Student: The target is an HTH gntR-type domain-containing protein from Streptomycetaceae.

Target sequence: MNIDRSVPVWPQVADELRRRLDAGRYAAGERFPGTVDIAAEFKVSQSTAQKAVVALRKEGLLYTVLGQGSFVAEK

Starting nanobody sequence: EVQLVESGGGLVQPGRSLTLSCAASGFISSINQMGWYRQAPGKQRELVAAIFYRGTLYADSVKGRFTISRDNAKNSIYLQMNSLRPEDTALYYCAAIPVDEVTSGYWGQGTQVTVSS

Predicted complex (target, then binder):
């Protein structure tokens, strides 16, 4: 996927991750990639990746297990 | 800062029920997720049940036996534990996760549940 760096980046990361979740690429309860892995994949900062993950959690698509990371919520 | 106080633990016989309570205080408007974790001796702490704005989830080992609920007026969550088994013996912790946190949050001090004959 291509990121347009002339506009805010973190929403584009969130949109792509949301599309993957909606497409069923992750099973409910599956561990979601961490902010380090997301930052590396999309070639963005960790703070950008964190903003994207936080947005997905606010939407109810992810949940956190303290000490273990983010996980895919049931729809 | 958020403070969490658990209560309701105890010693019970297998097959019996307990209700755990967790009251939250402090800057609670920032909390997005609350839940119950447990840690048995020699084991890692595991998620038991969680409650979000629009949903709940349960560990497979407790589905059908445990029910998490929330009373927003009292800023409290509850865990109704039915059909308790010796394997449910653990220190149970309430946890709260702020809306803007990914990996960290607040823990209570824990309440012991012991299921034994």
């Amino acid at each position: 996927m291509n990121i347009d760096r002339s506009v805010p980046v973190w929403p584009q990361v969130a949109d792509e991750l949301r599309r993957r979740l909606d497409a069923g690429r992750y099973a409910a309860g599956e561990r979601f990639p961490g902010t380090v892995d997301i930052a590396a994949e999309f070639k963005v900062s960790q703070s950008t990746a964190q903003k994207a993950v936080v947005a997905l959690r606010k939407e109810g698509l992810l949940y956190t297990v303290l000490g273990q990371g983010s996980f895919v919520a049931e729809k | 800062e958020v403070q969490l106080v658990e209560s309701g633990g105890g010693l019970v016989q297998p097959g019996r029920s307990l209700t755990l309570s967790c009251a939250a205080s402090g800057f609670i408007s920032s909390i997005n997720q609350m839940g119950w974790y447990r840690q048995a001796p020699g084991k890692q702490r595991e998620l038991v049940a969680a409650i979000f704005y629009r949903g709940t989830l349960y560990a497979d080992s407790v589905k059908g036996r445990f029910t998490i609920s929330r009373d927003n007026a009292k800023n409290s969550i509850y865990l109704q534990m039915n059909s308790l088994r010796p394997e449910d013996t653990a220190l149970y912790y309430c946890a709260a996760i702020p809306v803007d946190e990914v990996t960290s949050g607040y823990w209570g001090q824990g309440t012991q549940v012991t299921v034994s004959s």

Every structure and outcome here is predicted, and none is measured.

The first mutant carries Pro98Ala in the binder's CDR3. What does that swap do?

Tutor: Pro98 makes a backbone hydrogen bond to the target's Arg57. Predicted binding stays about level, so the starting design remains our baseline. Alanine keeps the bond, which needs no particular side chain.

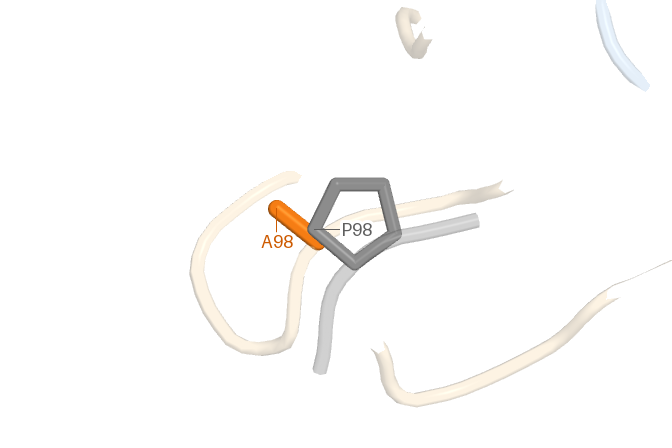
Pro98Ala, with the old side chain gray and the new orange; target residues, blue in close-ups, are too distant to appear here. In every panel, a dashed line is a polar contact in that particular model; the description keeps to bonds found in a majority of the models.

Student: What about Ile97Leu, next door?

Tutor: Ile97 rests against the target's Thr64 and Leu66. Little change in binding is expected, and isoleucine stays. Leucine trades contact with the target's Leu66 for Arg57, perhaps an even exchange between side chains of equal size.

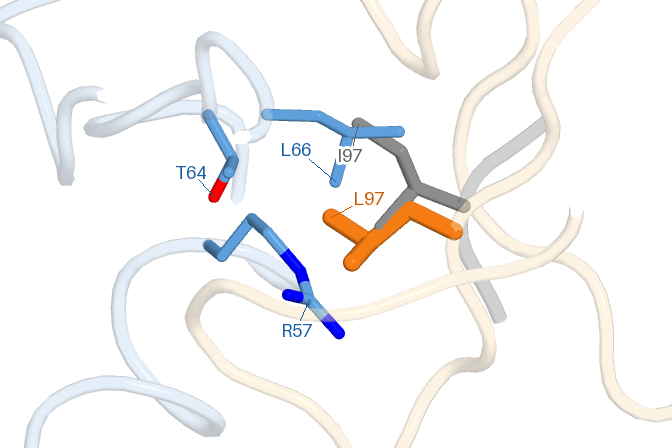
Ile97Leu with target residues Arg57, Thr64 and Leu66.

Student: And Leu57Val, in CDR2?

Tutor: The binder's Leu57 lies against the target's Tyr63. This swap is predicted to boost binding greatly, making a new baseline. Valine keeps that contact, while the binder's Phe52 reaches target Ala73 and its Asp100 backbone bonds to target Gln50. A shorter hydrophobic side chain may let the surfaces settle closer.

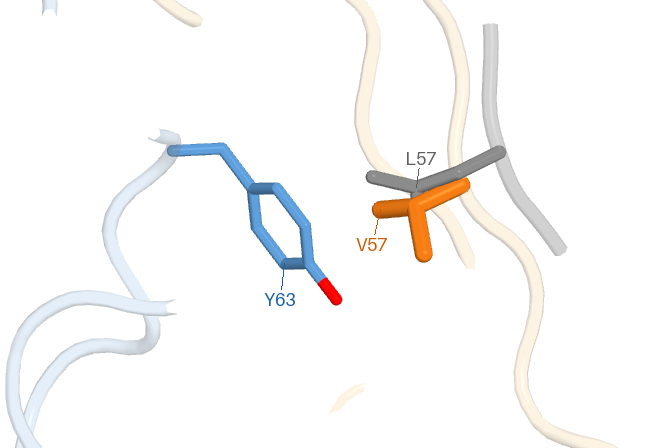
Leu57Val beside the target's Tyr63.

Student: How does Tyr53Ala fare in the same loop?

Tutor: Tyr53 leans on the target's Glu59. Modelled binding hardly moves, so we keep tyrosine. Alanine only grazes the target's Arg57, Lys58 and Gly60, suggesting that the ring's packing adds little.

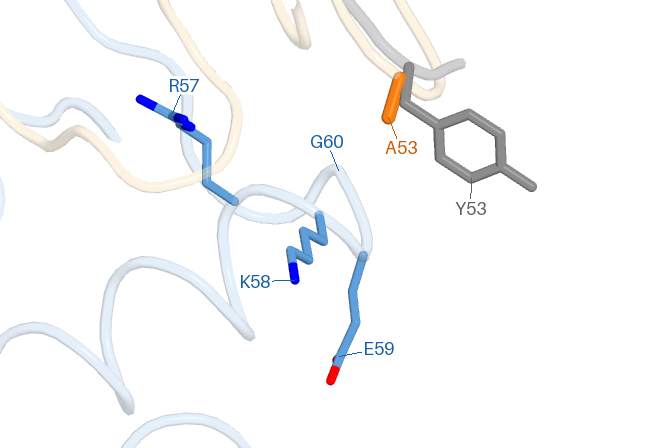
Tyr53Ala with the target's Arg57, Lys58, Glu59 and Gly60.

Student: Back in CDR3, what happens with Ile97Ala?

Tutor: Isoleucine still contacts the target's Thr64 and Leu66. Alanine is predicted to boost binding and joins the baseline. It retains both contacts, while binder Phe52 meets target Gly60, binder Val99 meets target Val54, and binder Lys63 forms a salt bridge with target Glu74. Hydrogen bonds from the binder's Asn32, Pro98 and Glu101 to target Arg57 disappear. Less bulk plausibly allows a better overall fit that outweighs those losses.

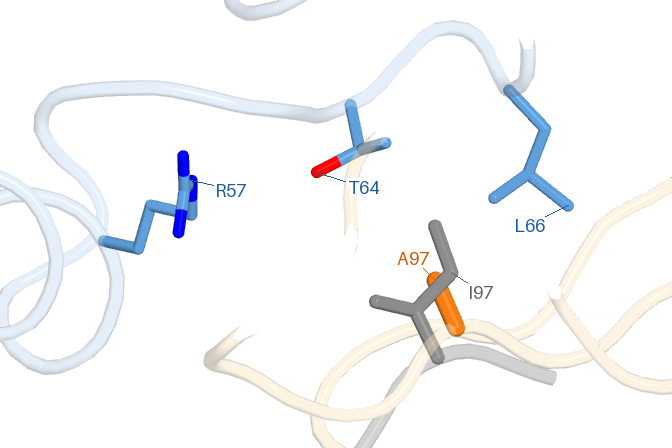
Ile97Ala near the target's Arg57, Thr64 and Leu66.

Student: What does Asp100Tyr do?

Tutor: The backbone of this CDR3 aspartate bonds to the target's Gln50. Binding is predicted to be much the same, and the baseline stands. Tyrosine preserves the bond and adds packing against target Val54, apparently for no net benefit.

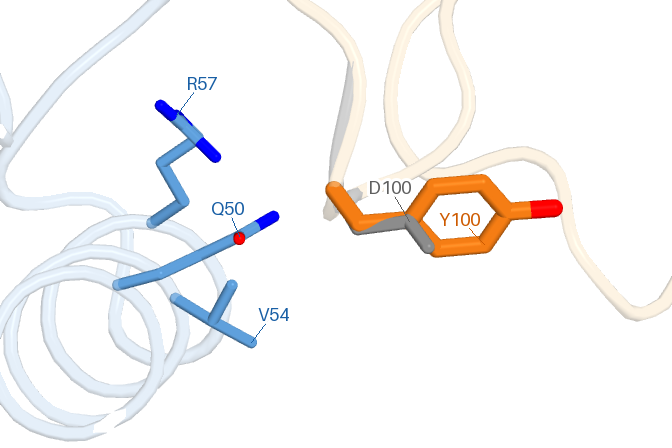
Asp100Tyr with target residues Gln50, Val54 and Arg57.

Student: And Gln33Ser, in CDR1?

Tutor: Gln33 sits against the target's Thr64 and hydrogen-bonds to its backbone. The swap is predicted to diminish binding sharply, so glutamine stays. Serine makes no lasting target contact, and the salt bridge to target Glu74 goes too. Although polar, serine is probably too short to span the gap.

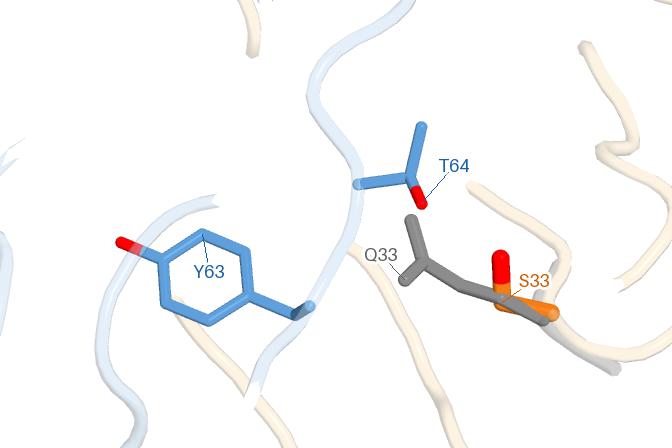
Gln33Ser beside the target's Tyr63 and Thr64.

Student: What about Ala95Phe, at the base of CDR3?

Tutor: Ala95 just brushes the target's Leu66. Phenylalanine is predicted to diminish binding greatly and is dropped. The mutant has no reliable modelled placement on the target, so there are no contacts to interpret. The ring may simply lack room.

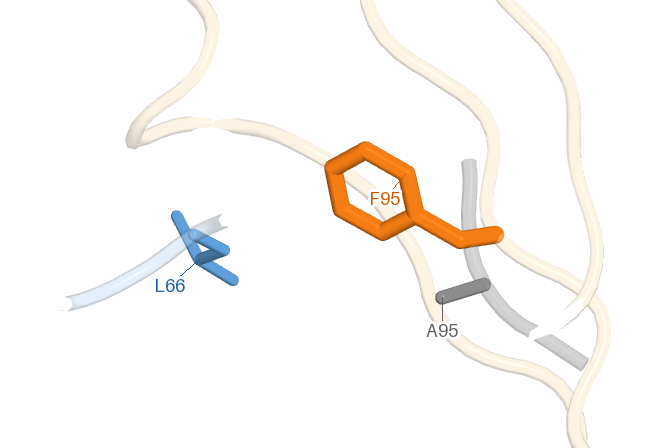
Ala95Phe with the target's Leu66.

Student: How does Asn32Glu turn out?

Tutor: Asn32, in CDR1, lightly touches the target's Arg57 and Lys58. The prediction is diminished binding, so asparagine remains. Glutamate packs against target Arg57 and forms a salt bridge with it, but the binder's Val99 and Val102 lose their respective contacts with target Lys58 and Thr64. The new charge pair may cost more in surrounding fit than it returns.

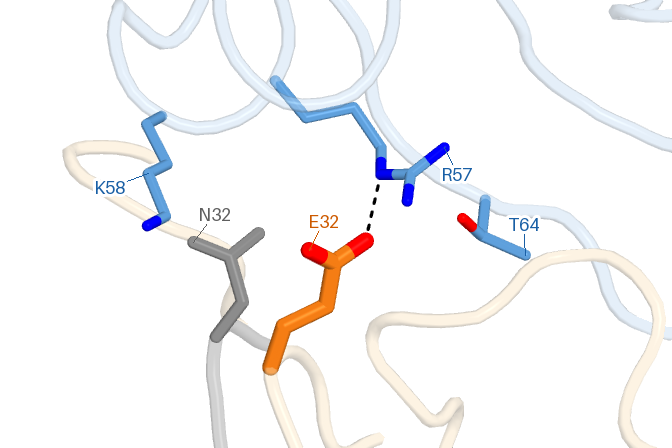
Asn32Glu with target residues Arg57, Lys58 and Thr64.

Student: What comes of Thr103Asp in CDR3?

Tutor: Thr103 hydrogen-bonds to the target's Gly67, backbone to backbone. Expected binding is essentially unchanged, and the swap is left out. Aspartate only skims the target's Leu66 and Gly67; the contacts do not explain why losing the bond costs so little.

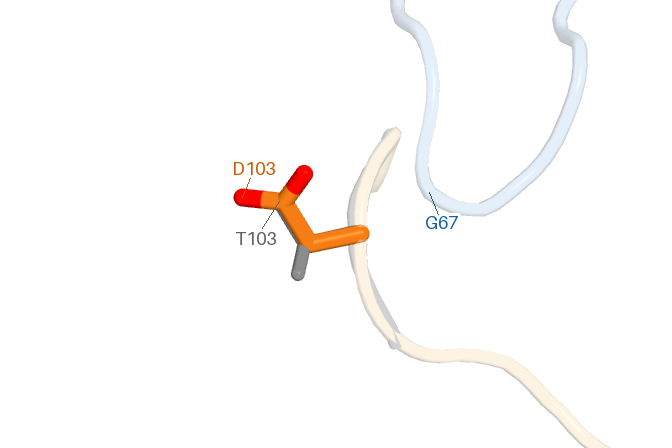
Thr103Asp beside the target's Gly67.

Student: And Glu101Gln, also in CDR3?

Tutor: Glu101 has only glancing contact with the target's Arg57, Thr64 and Leu66. Glutamine leaves predicted binding where it is, so the baseline holds. It makes the same faint contacts, suggesting that the negative charge is dispensable.

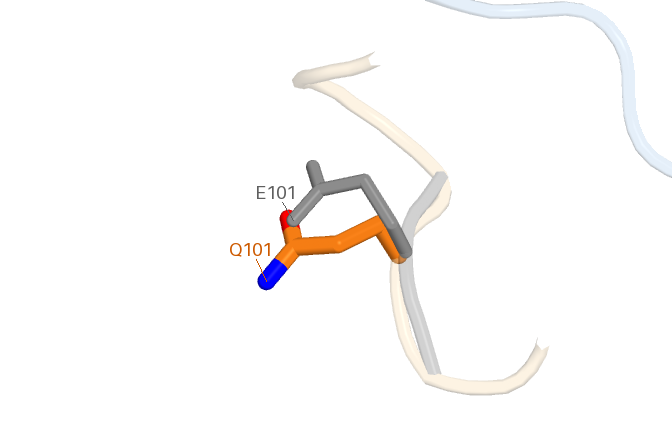
Close-up of Glu101Gln, with no target residue near enough to draw.

Student: What if the swap is Glu101Ile?

Tutor: Replacing that same loosely engaged glutamate with isoleucine is predicted to diminish binding, so it is not adopted. Isoleucine merely brushes the target's Thr64 and Leu66. The contacts say little, but this position may prefer a flexible, polar side chain.

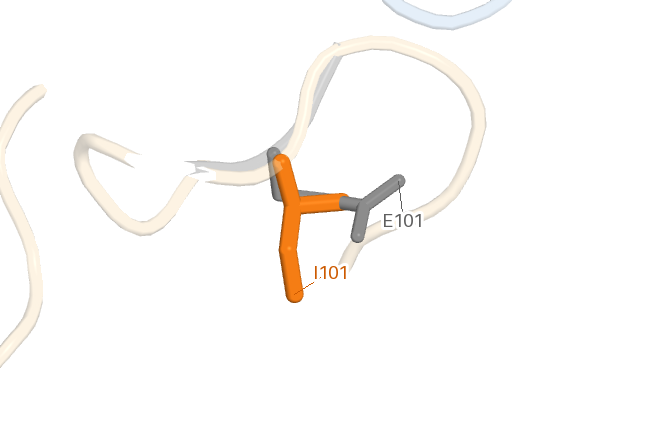
Glu101Ile, with no target residue in drawing range.

Student: How about Ala95Met?

Tutor: Ala95, again, scarcely reaches the target's Leu66. With methionine, binding is predicted to diminish steeply, and alanine stays. No dependable arrangement of the complex emerges. Since a flexible chain fares like the rigid ring, size is the likely problem.

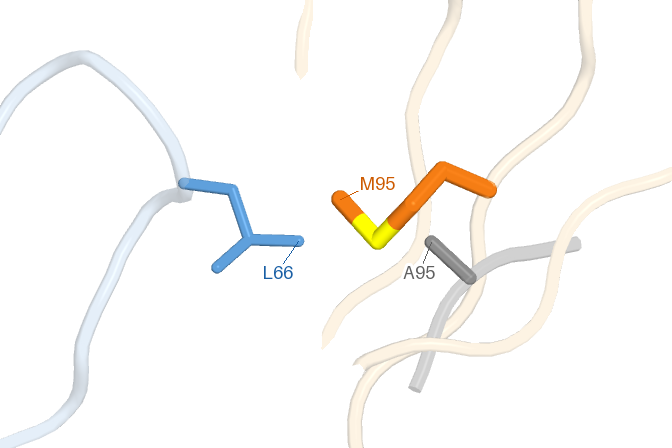
Ala95Met near the target's Leu66.

Student: Returning to CDR2, what does Val57Ile do?

Tutor: The binder's Val57 contacts the target's Tyr63. Isoleucine is predicted to diminish binding, so valine is retained. The tyrosine contact survives, but the salt bridge between binder Lys63 and target Glu74 is lost. Isoleucine and leucine are each one carbon larger than valine, which may hold the surfaces apart.

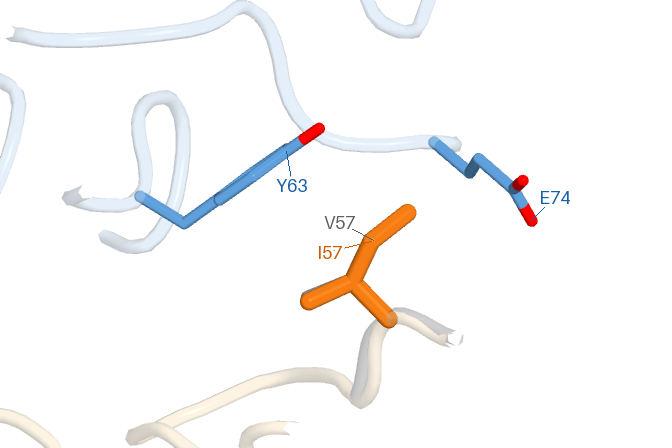
Val57Ile with target residues Tyr63 and Glu74.

Student: And Val99Ala, in CDR3?

Tutor: Val99 nestles against the target's Val54 and Lys58, and its backbone bonds to target Arg57. A boost in binding is predicted, and this mutant becomes the baseline. Alanine gives up the Val54 contact but keeps the others, while binder Asn32 gains a hydrogen bond to the backbone of target Arg57. The smaller side chain may seat the loops better against this helix.

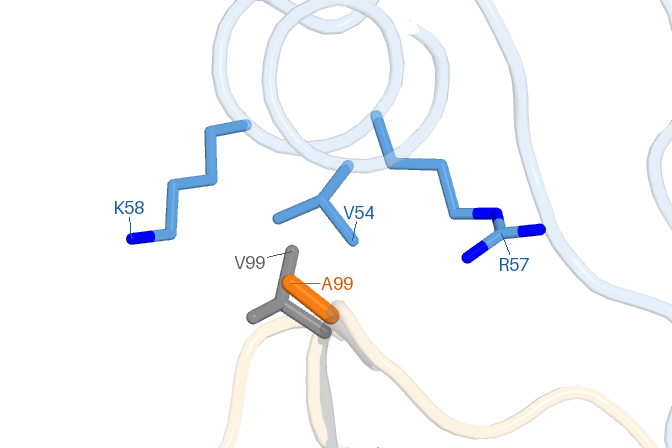
Val99Ala beside the target's Val54, Arg57 and Lys58.

Student: What happens with Glu101Trp?

Tutor: The glutamate skims the target's Arg57, Thr64 and Leu66. Tryptophan is predicted to diminish binding and is set aside. It hardly engages the target, while binder Asn32 loses its new bond and binder Val102 leaves target Gly69. As with isoleucine, hydrophobic bulk seems to find nowhere useful to sit.

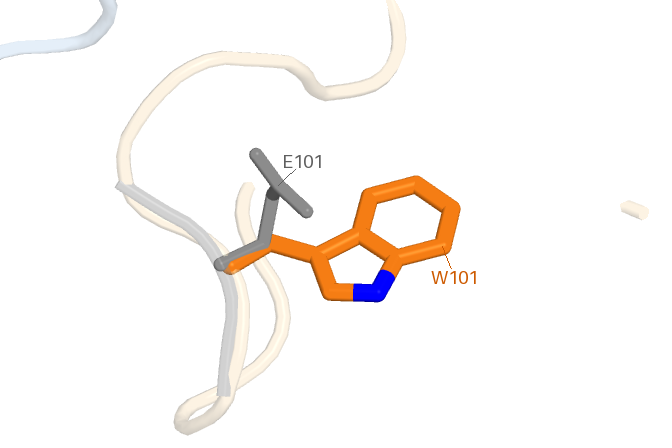
Glu101Trp, with no target residue close enough to show.

Student: How does Gly105Val fare?

Tutor: Gly105, late in CDR3, makes slight contact with the target's Leu66. Strongly diminished binding is predicted, so glycine stays. Valine does pack against that leucine, and binder Glu101 gains a salt bridge to target Arg57. However, the binder's Asn32 and Asp100 lose their hydrogen bonds, and its Ala97 parts from target Thor64. The loop may need glycine's small size or backbone freedom.

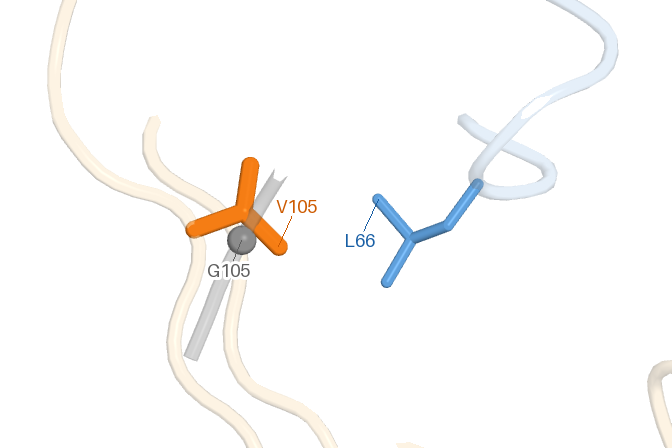
Gly105Val with the target's Leu66.

Student: What about Ala97Lys?

Tutor: Ala97 fits against the target's Thr64 and Leu66. This swap is predicted to diminish binding severely and is not kept. Lysine holds both contacts, but its neighbors rearrange: binder Glu101 reaches target Thr35 and Gln50, binder Asn32 loses its bond, and binder Ala99 leaves target Lys58. A long, charged chain probably crowds a spot better suited to alanine.

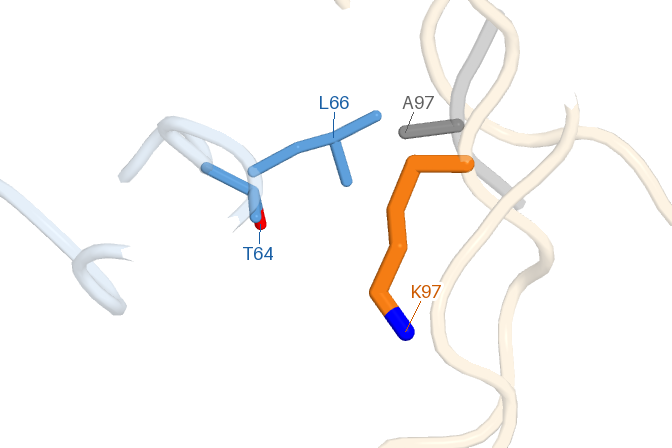
Ala97Lys beside target residues Thr64 and Leu66.

Student: Which design is best overall?

Tutor: The one combining Leu57Val, Ile97Ala and Val99Ala. Together these swaps are predicted to boost binding greatly over the start, with a confidently modelled interface.

Its sequence: EVQLVESGGGLVQPGRSLTLSCAASGFISSINQMGWYRQAPGKQRELVAAIFYRGTVYADSVKGRFTISRDNAKNSIYLQMNSLRPEDTALYYCAAAPADEVTSGYWGQGTQVTVSS

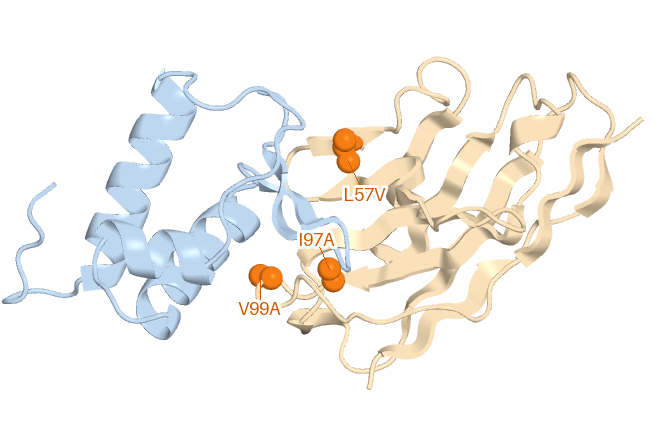
The whole final complex, with the target pale blue, the binder pale orange and side chains that differ from the start as orange spheres.

Student: So what does this target want from a binder?

Tutor: The predictions favor a close fit along the target's strand and loop from Tyr63 to Gly67. The binder's Gln33 and Tyr37 hydrogen-bond to that backbone, as do the backbones of its Val102 and Thr103, and position 33 appears to need glutamine's reach. Hydrophobic packing comes from the binder's Leu47, Phe52 and Val57 around target Tyr63, and from its Tyr37, Ala97 and Trp107 around target Leu66, although of these only positions 57 and 97 are varied here. The binder's Asn32, Ala99 and Asp100 hold the neighboring target helix, and its Lys63 pairs with target Glu74.

On the binder, the predictions favor small side chains where the fit seems tight: valine at 57, alanine at 95, 97 and 99, and glycine at 105. They tolerate the swaps tried at 53, 98, 100 and 103, and either glutamate or glutamine at 101. They disfavor enlarging the small residues, shortening Gln33, placing glutamate at 32 or adding hydrophobic bulk at 101, even when such a swap creates an attractive new contact.